The target is 4-oxalocrotonate tautomerase from Lactonifactor.

Target sequence: MPHIIVQMFPGRDEASKKELAEKLAGLTAETLGLSKSAVSVTVEEVAREEWKDRVYRKLLEDKNLLVPPGYEM

Starting minibinder sequence: GEEEEEESEEELERRRELYRRLIERIAEVLKEFVEEQGETDYEFIAGPGGINVYPGLKVEIVDEELEELRKLQ

A model of the two together, with the target as the first chain:
Amino acid sequence: MPHIIVQMFPGRDEASKKELAEKLAGLTAETLGLSKSAVSVTVEEVAREEWKDRVYRKLLEDKNLLVPPGYEM
Amino acid sequence: GEEEEEESEEELERRRELYRRLIERIAEVLKEFVEEQGETDYEFIAGPGGINVYPGLKVEIVDEELEELRKLQ
Repeated sequence: MPHIIVQMFPGRDEASKKELAEKLAGLTAETLGLSKSAVSVTVEEVAREEWKDRVYRKLLEDKNLLVPPGYEM
Repeated sequence: GEEEEEESEEELERRRELYRRLIERIAEVLKEFVEEQGETDYEFIAGPGGINVYPGLKVEIVDEELEELRKLQ
């Protein structure tokens, strides 16, 4: 069961965040051929001061993140 | 069984294409989202586990099948 975790800076309005979460859920279900009920989405606001520790540090733990532009699949 | 290995290889490639397609579609949604917010100076970093839109937005996909695909590289 796929889970989508969205992390973002605070300050965006709730309608925009909800719309994004709904688009991601529907898109994931459609692409993978699943029911929407099989996809969950979590939206978490992470303060700018916490971003390096909680989000950026994970990027560094993933190999090759020292070449961020053009790192595509 | 005797066909599982052949079907597994074809099924594995199909799943990789599905997840690659999913990443592309998520990237399109994220691009639209940040542009609707008025952002024009952003960097997009896609990896096997998710997409970062620097600064301040990350989408992570947590899925057991996606984890298996990463291990097979």

All structures and effects on binding described here are computed, and none has been measured experimentally.

## Candidate 1: position 58

The first candidate changes K to L at position 58, in the binder's third strand. The lysine makes a backbone hydrogen bond with target Q7 and rests against target V55.

The mutation is predicted to strengthen binding, and this design becomes the current lead. Leucine keeps both interactions and also reaches target L59. Elsewhere, binder F33 and R70 gain contacts with target M8 and N64, respectively, while binder V59 loses target L24. A nonpolar side chain probably suits the greasy surface of target V55 and L59 better than a charged one.

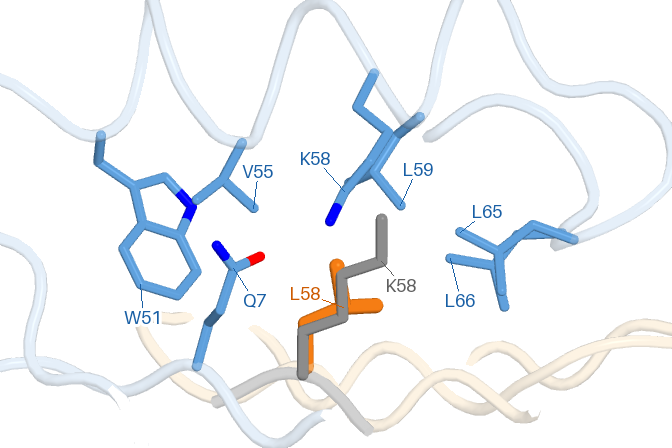
K to L at binder position 58 near target Q7, V55 and L59, with the old side chain gray, the new one orange and target residues blue. In every panel, a dashed line is a polar contact in that particular model; the text follows the consensus of the predictions, so the two can differ.

## Candidate 2: position 47

G changes to R at position 47, in the binder's first strand. The glycine only grazes target L66.

This candidate comes out behind in the prediction and is dropped. Arginine finds no stable partner. Binder L58 shifts from target L59 toward Q7 and W51, and binder R70 loses target N64. A long, charged side chain may disturb a segment that favors glycine's small size or backbone freedom.

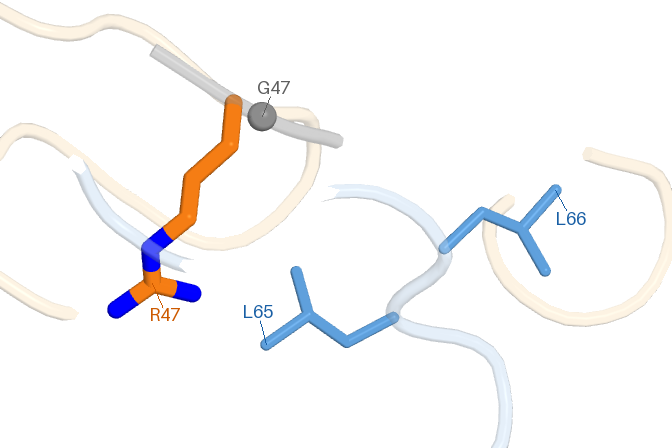
G to R at binder position 47, beside target L65 and L66.

## Candidate 3: position 62

The mutation is V to E at position 62, in the third strand. Valine lies against target I5, and its backbone hydrogen-bonds to target H3.

Predicted binding is unchanged, so the current lead stays. Glutamate preserves both interactions, which suggests that backbone pairing matters more here than the side chain's identity.

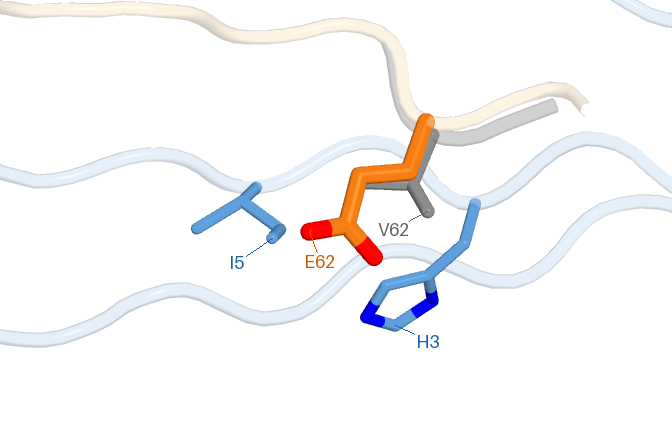
V to E at binder position 62, with target H3 and I5.

## Candidate 4: position 58

Next comes L to M at position 58. The leucine pairs through its backbone with target Q7 and contacts target V55 and L59.

The prediction places the two designs about level, and leucine is retained. Methionine keeps these contacts and extends to target W51 and L65, while binder L30 loses target L20. The patch appears to accept either nonpolar residue without rewarding extra reach.

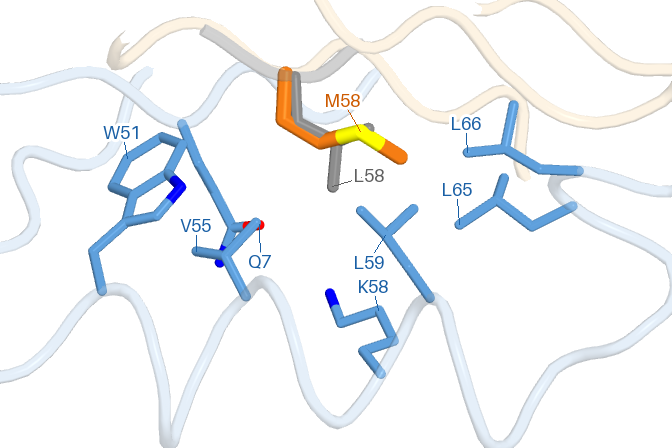
L to M at binder position 58, among target Q7, W51, V55, L59 and L65.

## Candidate 5: position 51

I changes to L at position 51, in the binder's second strand. The isoleucine has no persistent contact with the target.

Predicted binding is reduced, and the mutation is discarded. Leucine makes no lasting contact either, and binder R70 loses target N64. The contacts offer little explanation, although β-branched isoleucine generally favors strands and may support the binder's fold better.

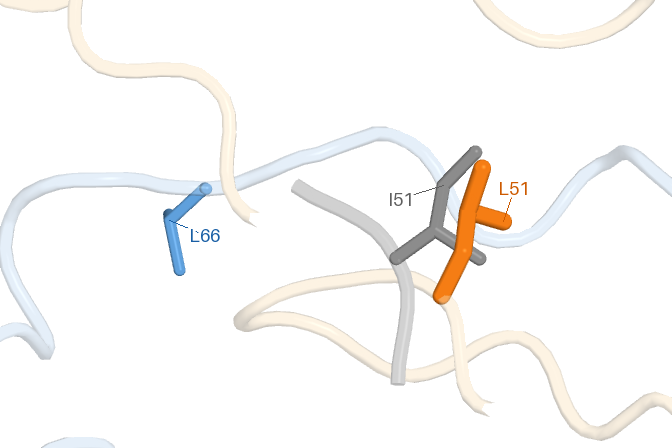
I to L at binder position 51, shown with target L66.

## Candidate 6: position 50

This candidate carries G to W at position 50, in the second strand, where glycine just brushes target L65.

It neither gains nor loses appreciably in the prediction and is not adopted. Tryptophan lies against target L59 and L65 and hydrogen-bonds to target D62. Binder N52, L58 and V59 also gain contacts, while binder R70 loses target N64. The added surface evidently brings no net benefit.

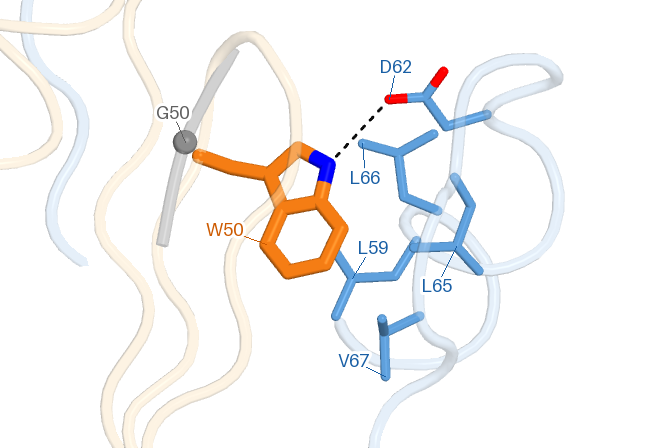
G to W at binder position 50, near target L59, D62 and L65.

## Candidate 7: position 60

E changes to P at position 60, midway along the third strand. Glutamate makes a backbone hydrogen bond with target I5 and a salt bridge with target K58. It also touches target L65 and sits near the like charge of target D62.

The mutation is predicted to weaken binding sharply and is rejected. Proline merely rests against target I5. Binder L58 exchanges target V55 for W51, and binder I61 loses target I4. Because proline lacks a backbone NH and fits poorly within strands, it probably disrupts the pairing between the two proteins.

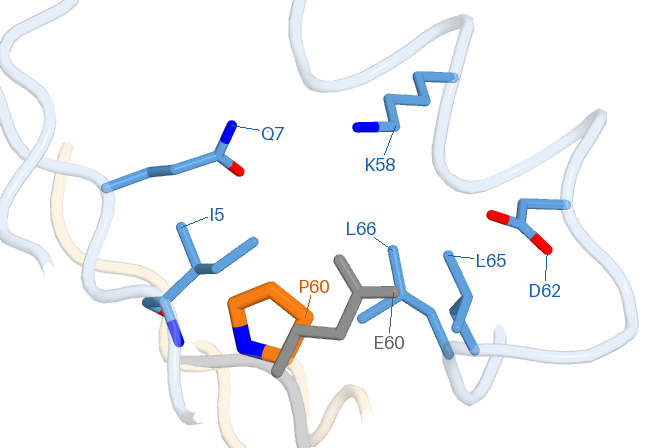
E to P at binder position 60, with target I5, K58, D62 and L65.

## Candidate 8: position 70

The mutation is R to L at position 70, in the binder's second helix. Arginine lies against target N64 and hydrogen-bonds to it.

This design comes out ahead in the prediction and becomes the current lead, carrying both L58 and L70. Leucine keeps the contact with target N64 without the hydrogen bond. Binder V29 gains target L27, and binder Y54 loses target Y71. These changes do not clearly explain the gain, but a compact nonpolar residue may settle against the target loop at less cost than a flexible, charged one.

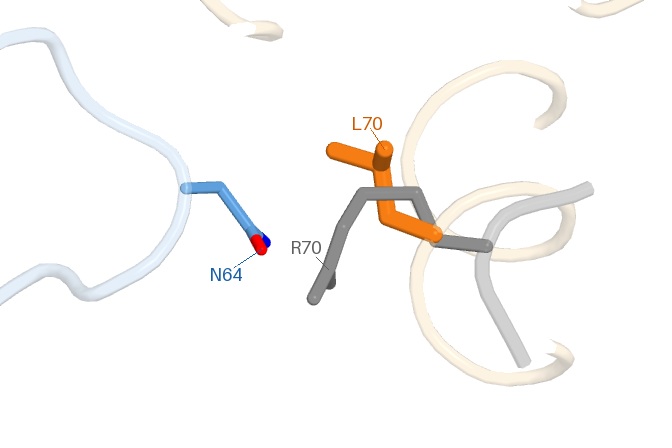
R to L at binder position 70, next to target N64.

## Candidate 9: position 60

E changes to R at position 60. The glutamate pairs with the backbone of target I5, forms a salt bridge with target K58, touches target L65 and lies near target D62.

Predicted binding holds steady, and glutamate stays. Arginine retains the backbone bond and contacts target I5 and L65, losing both the salt bridge and the like-charge pairing. Those losses may offset each other. Tolerance of a charge reversal supports the view that proline's penalty arises in the backbone.

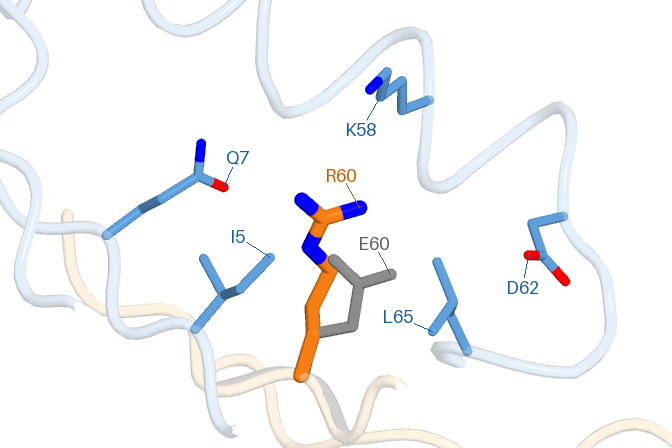
E to R at binder position 60, with target I5, K58, D62 and L65.

## Candidate 10: position 50

Here G changes to Y at position 50. In the current lead, this glycine has only marginal contact with target L66.

No clear difference emerges in the prediction, and the lead is kept. Tyrosine makes no stable target contact. The backbone bond from binder G49 to target N64 disappears, as do the contacts of binder E60 with target L65 and binder L70 with target N64. The contacts do not explain why these losses cost so little.

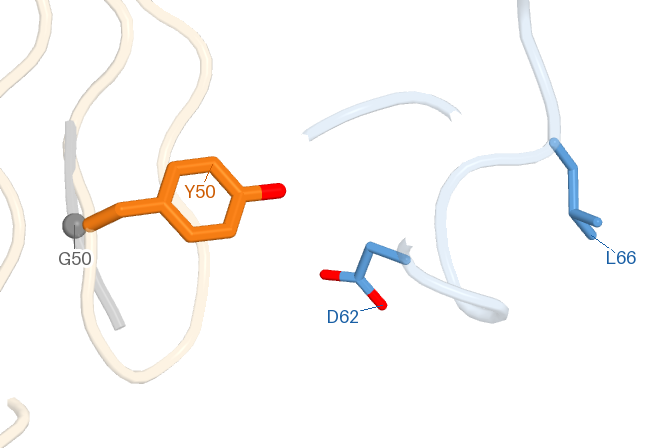
G to Y at binder position 50, shown with target D62 and L66.

## Candidate 11: position 47

G to R at position 47 is now tested in the lead containing L70. The glycine lightly touches target L65 and L66.

The mutation is again predicted to weaken binding and is set aside. Arginine only skims target L59, L65, P68 and P69. Binder G49 and L70 lose their interactions with target N64, and binder E60 loses target L65. Arginine may unsettle the fit against this target loop while supplying no firm contact of its own.

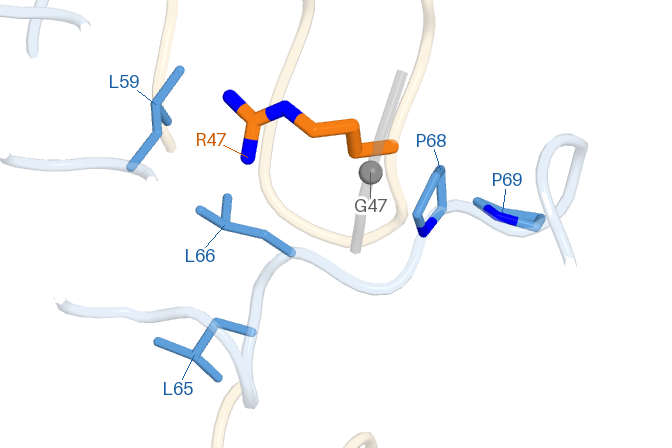
G to R at binder position 47, near target L59, L65, L66, P68 and P69.

## Candidate 12: position 54

Y changes to R at position 54, in the second strand. The tyrosine rests on target M73, the last residue of the chain shown.

Predicted binding is essentially the same, so tyrosine remains. Arginine has no lasting target contact, suggesting that the interaction with this terminal residue contributes little.

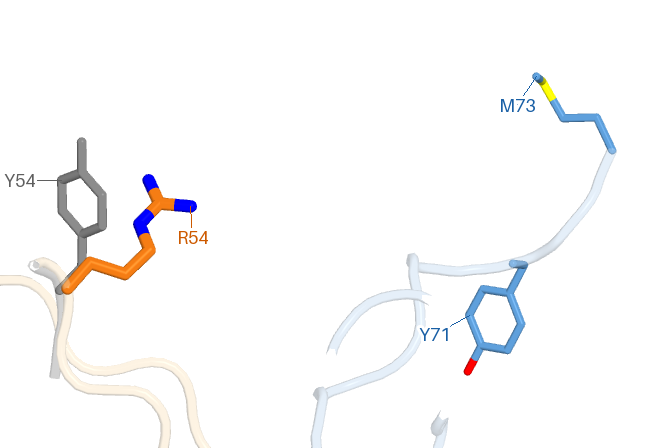
Y to R at binder position 54, with target Y71 and M73.

## Candidate 13: position 50

G to W at position 50 is applied to the current lead, where glycine grazes target L66.

The candidate ties with the lead in the prediction and is not carried forward. Tryptophan again contacts target L59 and L65 and hydrogen-bonds to target D62. Binder G49 loses its backbone bond to target N64, and binder E60 moves away from target D62 and L65. Position 50 appears to tolerate aromatic residues whether or not they engage the target.

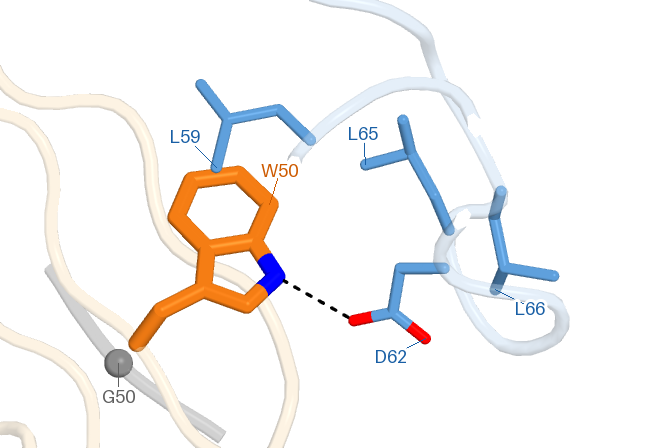
G to W at binder position 50, among target L59, D62, L65 and L66.

## Candidate 14: position 37

The mutation is Q to E at position 37, in the binder's first helix. Glutamine contacts target R12 and hydrogen-bonds to target S16.

Predicted binding is unchanged, and the lead stands. Glutamate forms a salt bridge with target R12 but gives up the bond to S16. Binder N52 gains target L59, and binder E36 is no longer near the like charge of target E19. One polar interaction probably substitutes for another of similar value.

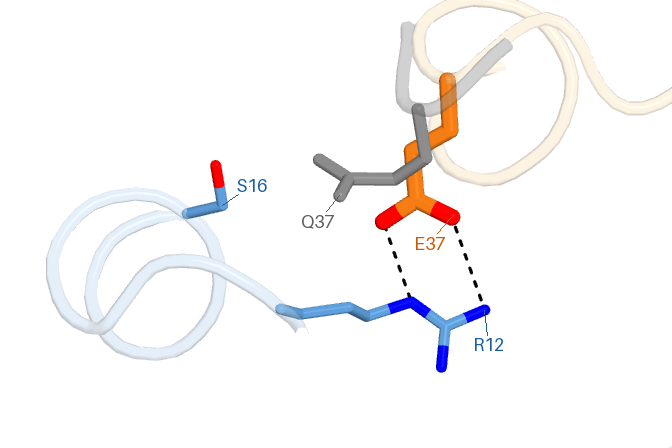
Q to E at binder position 37, with target R12 and S16.

## Candidate 15: position 63

D changes to E at position 63, in the loop following the third strand. The aspartate sits against target P2.

This candidate falls far behind in the prediction and is dropped. Glutamate keeps the P2 contact, touches target M1 and hydrogen-bonds to its backbone. Binder N52 gains target L59, while binder V29 loses target L27. These contacts do not account for so large a penalty. The shorter aspartate may fit better beside the target's N-terminus or better stabilize the binder's loop.

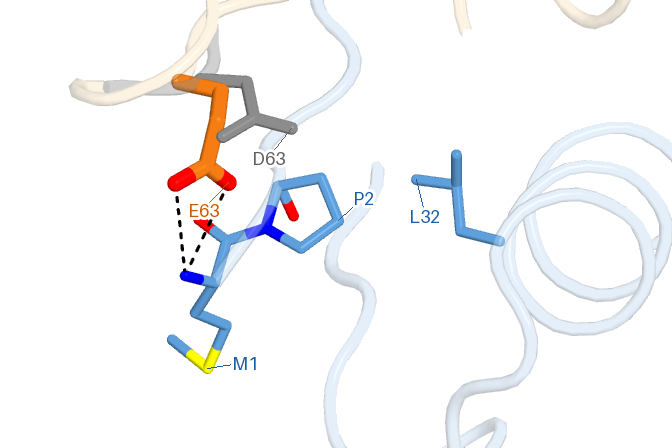
D to E at binder position 63, near target M1, P2 and L32.

## Candidate 16: position 58

L changes to V at position 58. In the current lead, leucine pairs with the backbone of target Q7 and contacts target W51, V55 and L59.

The prediction shows no meaningful change, and leucine is kept. Valine preserves all these interactions. With methionine also tolerated, nonpolar character seems more important here than exact size.

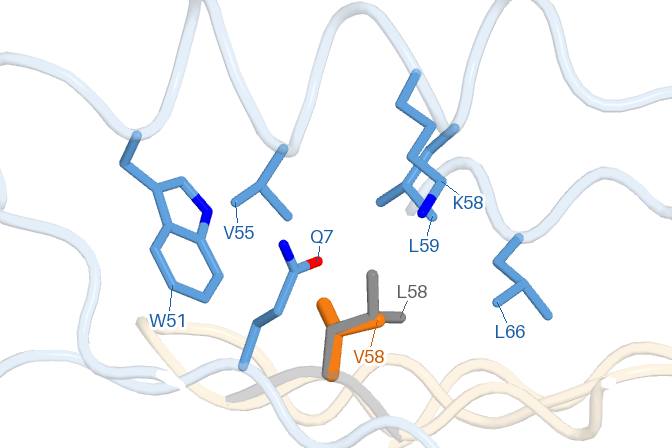
L to V at binder position 58, among target Q7, W51, V55 and L59.

## Candidate 17: position 48

This candidate has P to V at position 48, in the loop between the binder's first two strands. Proline lies against target N64.

Predicted binding is greatly reduced, and the mutation is rejected. Valine only brushes target L65 and L66. Binder G49 loses its backbone bond to target N64, and binder E60 loses its salt bridge with target K58, although binder I45 and N52 gain contacts. Other candidates lose those bonds without penalty, so the likelier cause is the loss of proline's rigid turn or its own fit against N64.

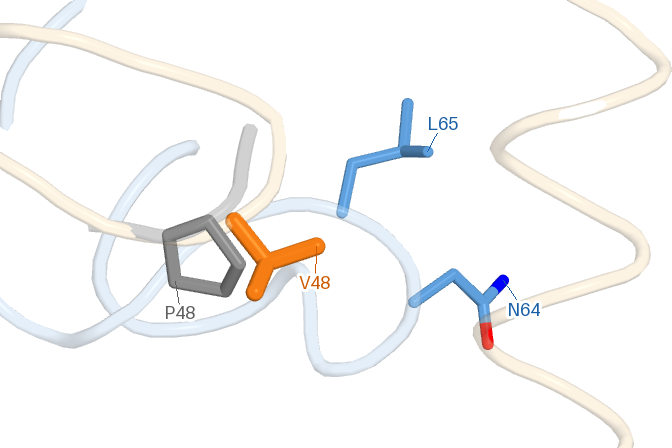
P to V at binder position 48, with target N64 and L65.

## Final design and target preferences

The best design is candidate 8, which combines K to L at position 58 with R to L at position 70. It comes out far ahead of the starting design in the prediction, and its interface is modelled with confidence.

Final sequence: GEEEEEESEEELERRRELYRRLIERIAEVLKEFVEEQGETDYEFIAGPGGINVYPGLLVEIVDEELEELLKLQ

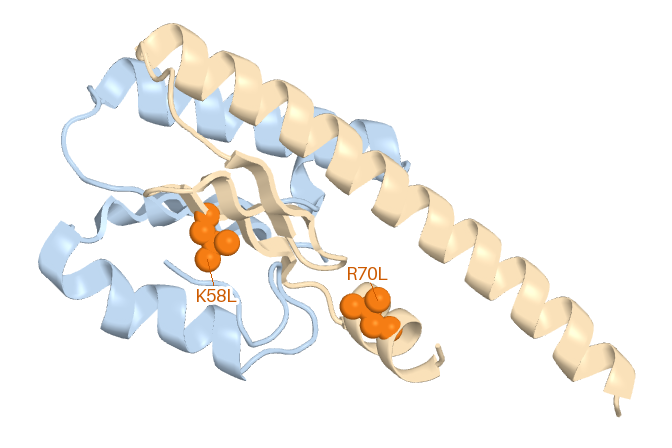
The final complex, with the target pale blue, the binder pale orange and the side chains that differ from the start as orange spheres.

The predictions favor a binder strand that pairs with the target's backbone, with binder G56, L58, E60 and V62 bonding to target F9, Q7, I5 and H3, respectively. Position 58 prefers a nonpolar side chain against target W51, V55 and L59, with L, M and V performing alike. Position 60 accepts either charge, and position 62 accepts V or E. The intervening binder residues L57, V59 and I61 cover target M8, V6 and I4.

The binder's first helix supplies another broad contact surface. Its Y19, L22, I26, V29, L30 and F33 lie against a largely nonpolar target face that includes L20, L24, L27 and L32, and binder R25 forms a salt bridge with target E30. These residues are not varied, so their individual importance is untested. Binder position 37 accepts Q or E beside target R12.

Around the target loop containing N64, the predictions favor binder G47, P48 and L70, supported by I51, and they favor D63 beside target P2. The largest predicted penalties come from proline at position 60, valine at 48 and glutamate at 63. Arginine at 47 and leucine at 51 are also disfavored, and added aromatic bulk at position 50 brings no predicted gain.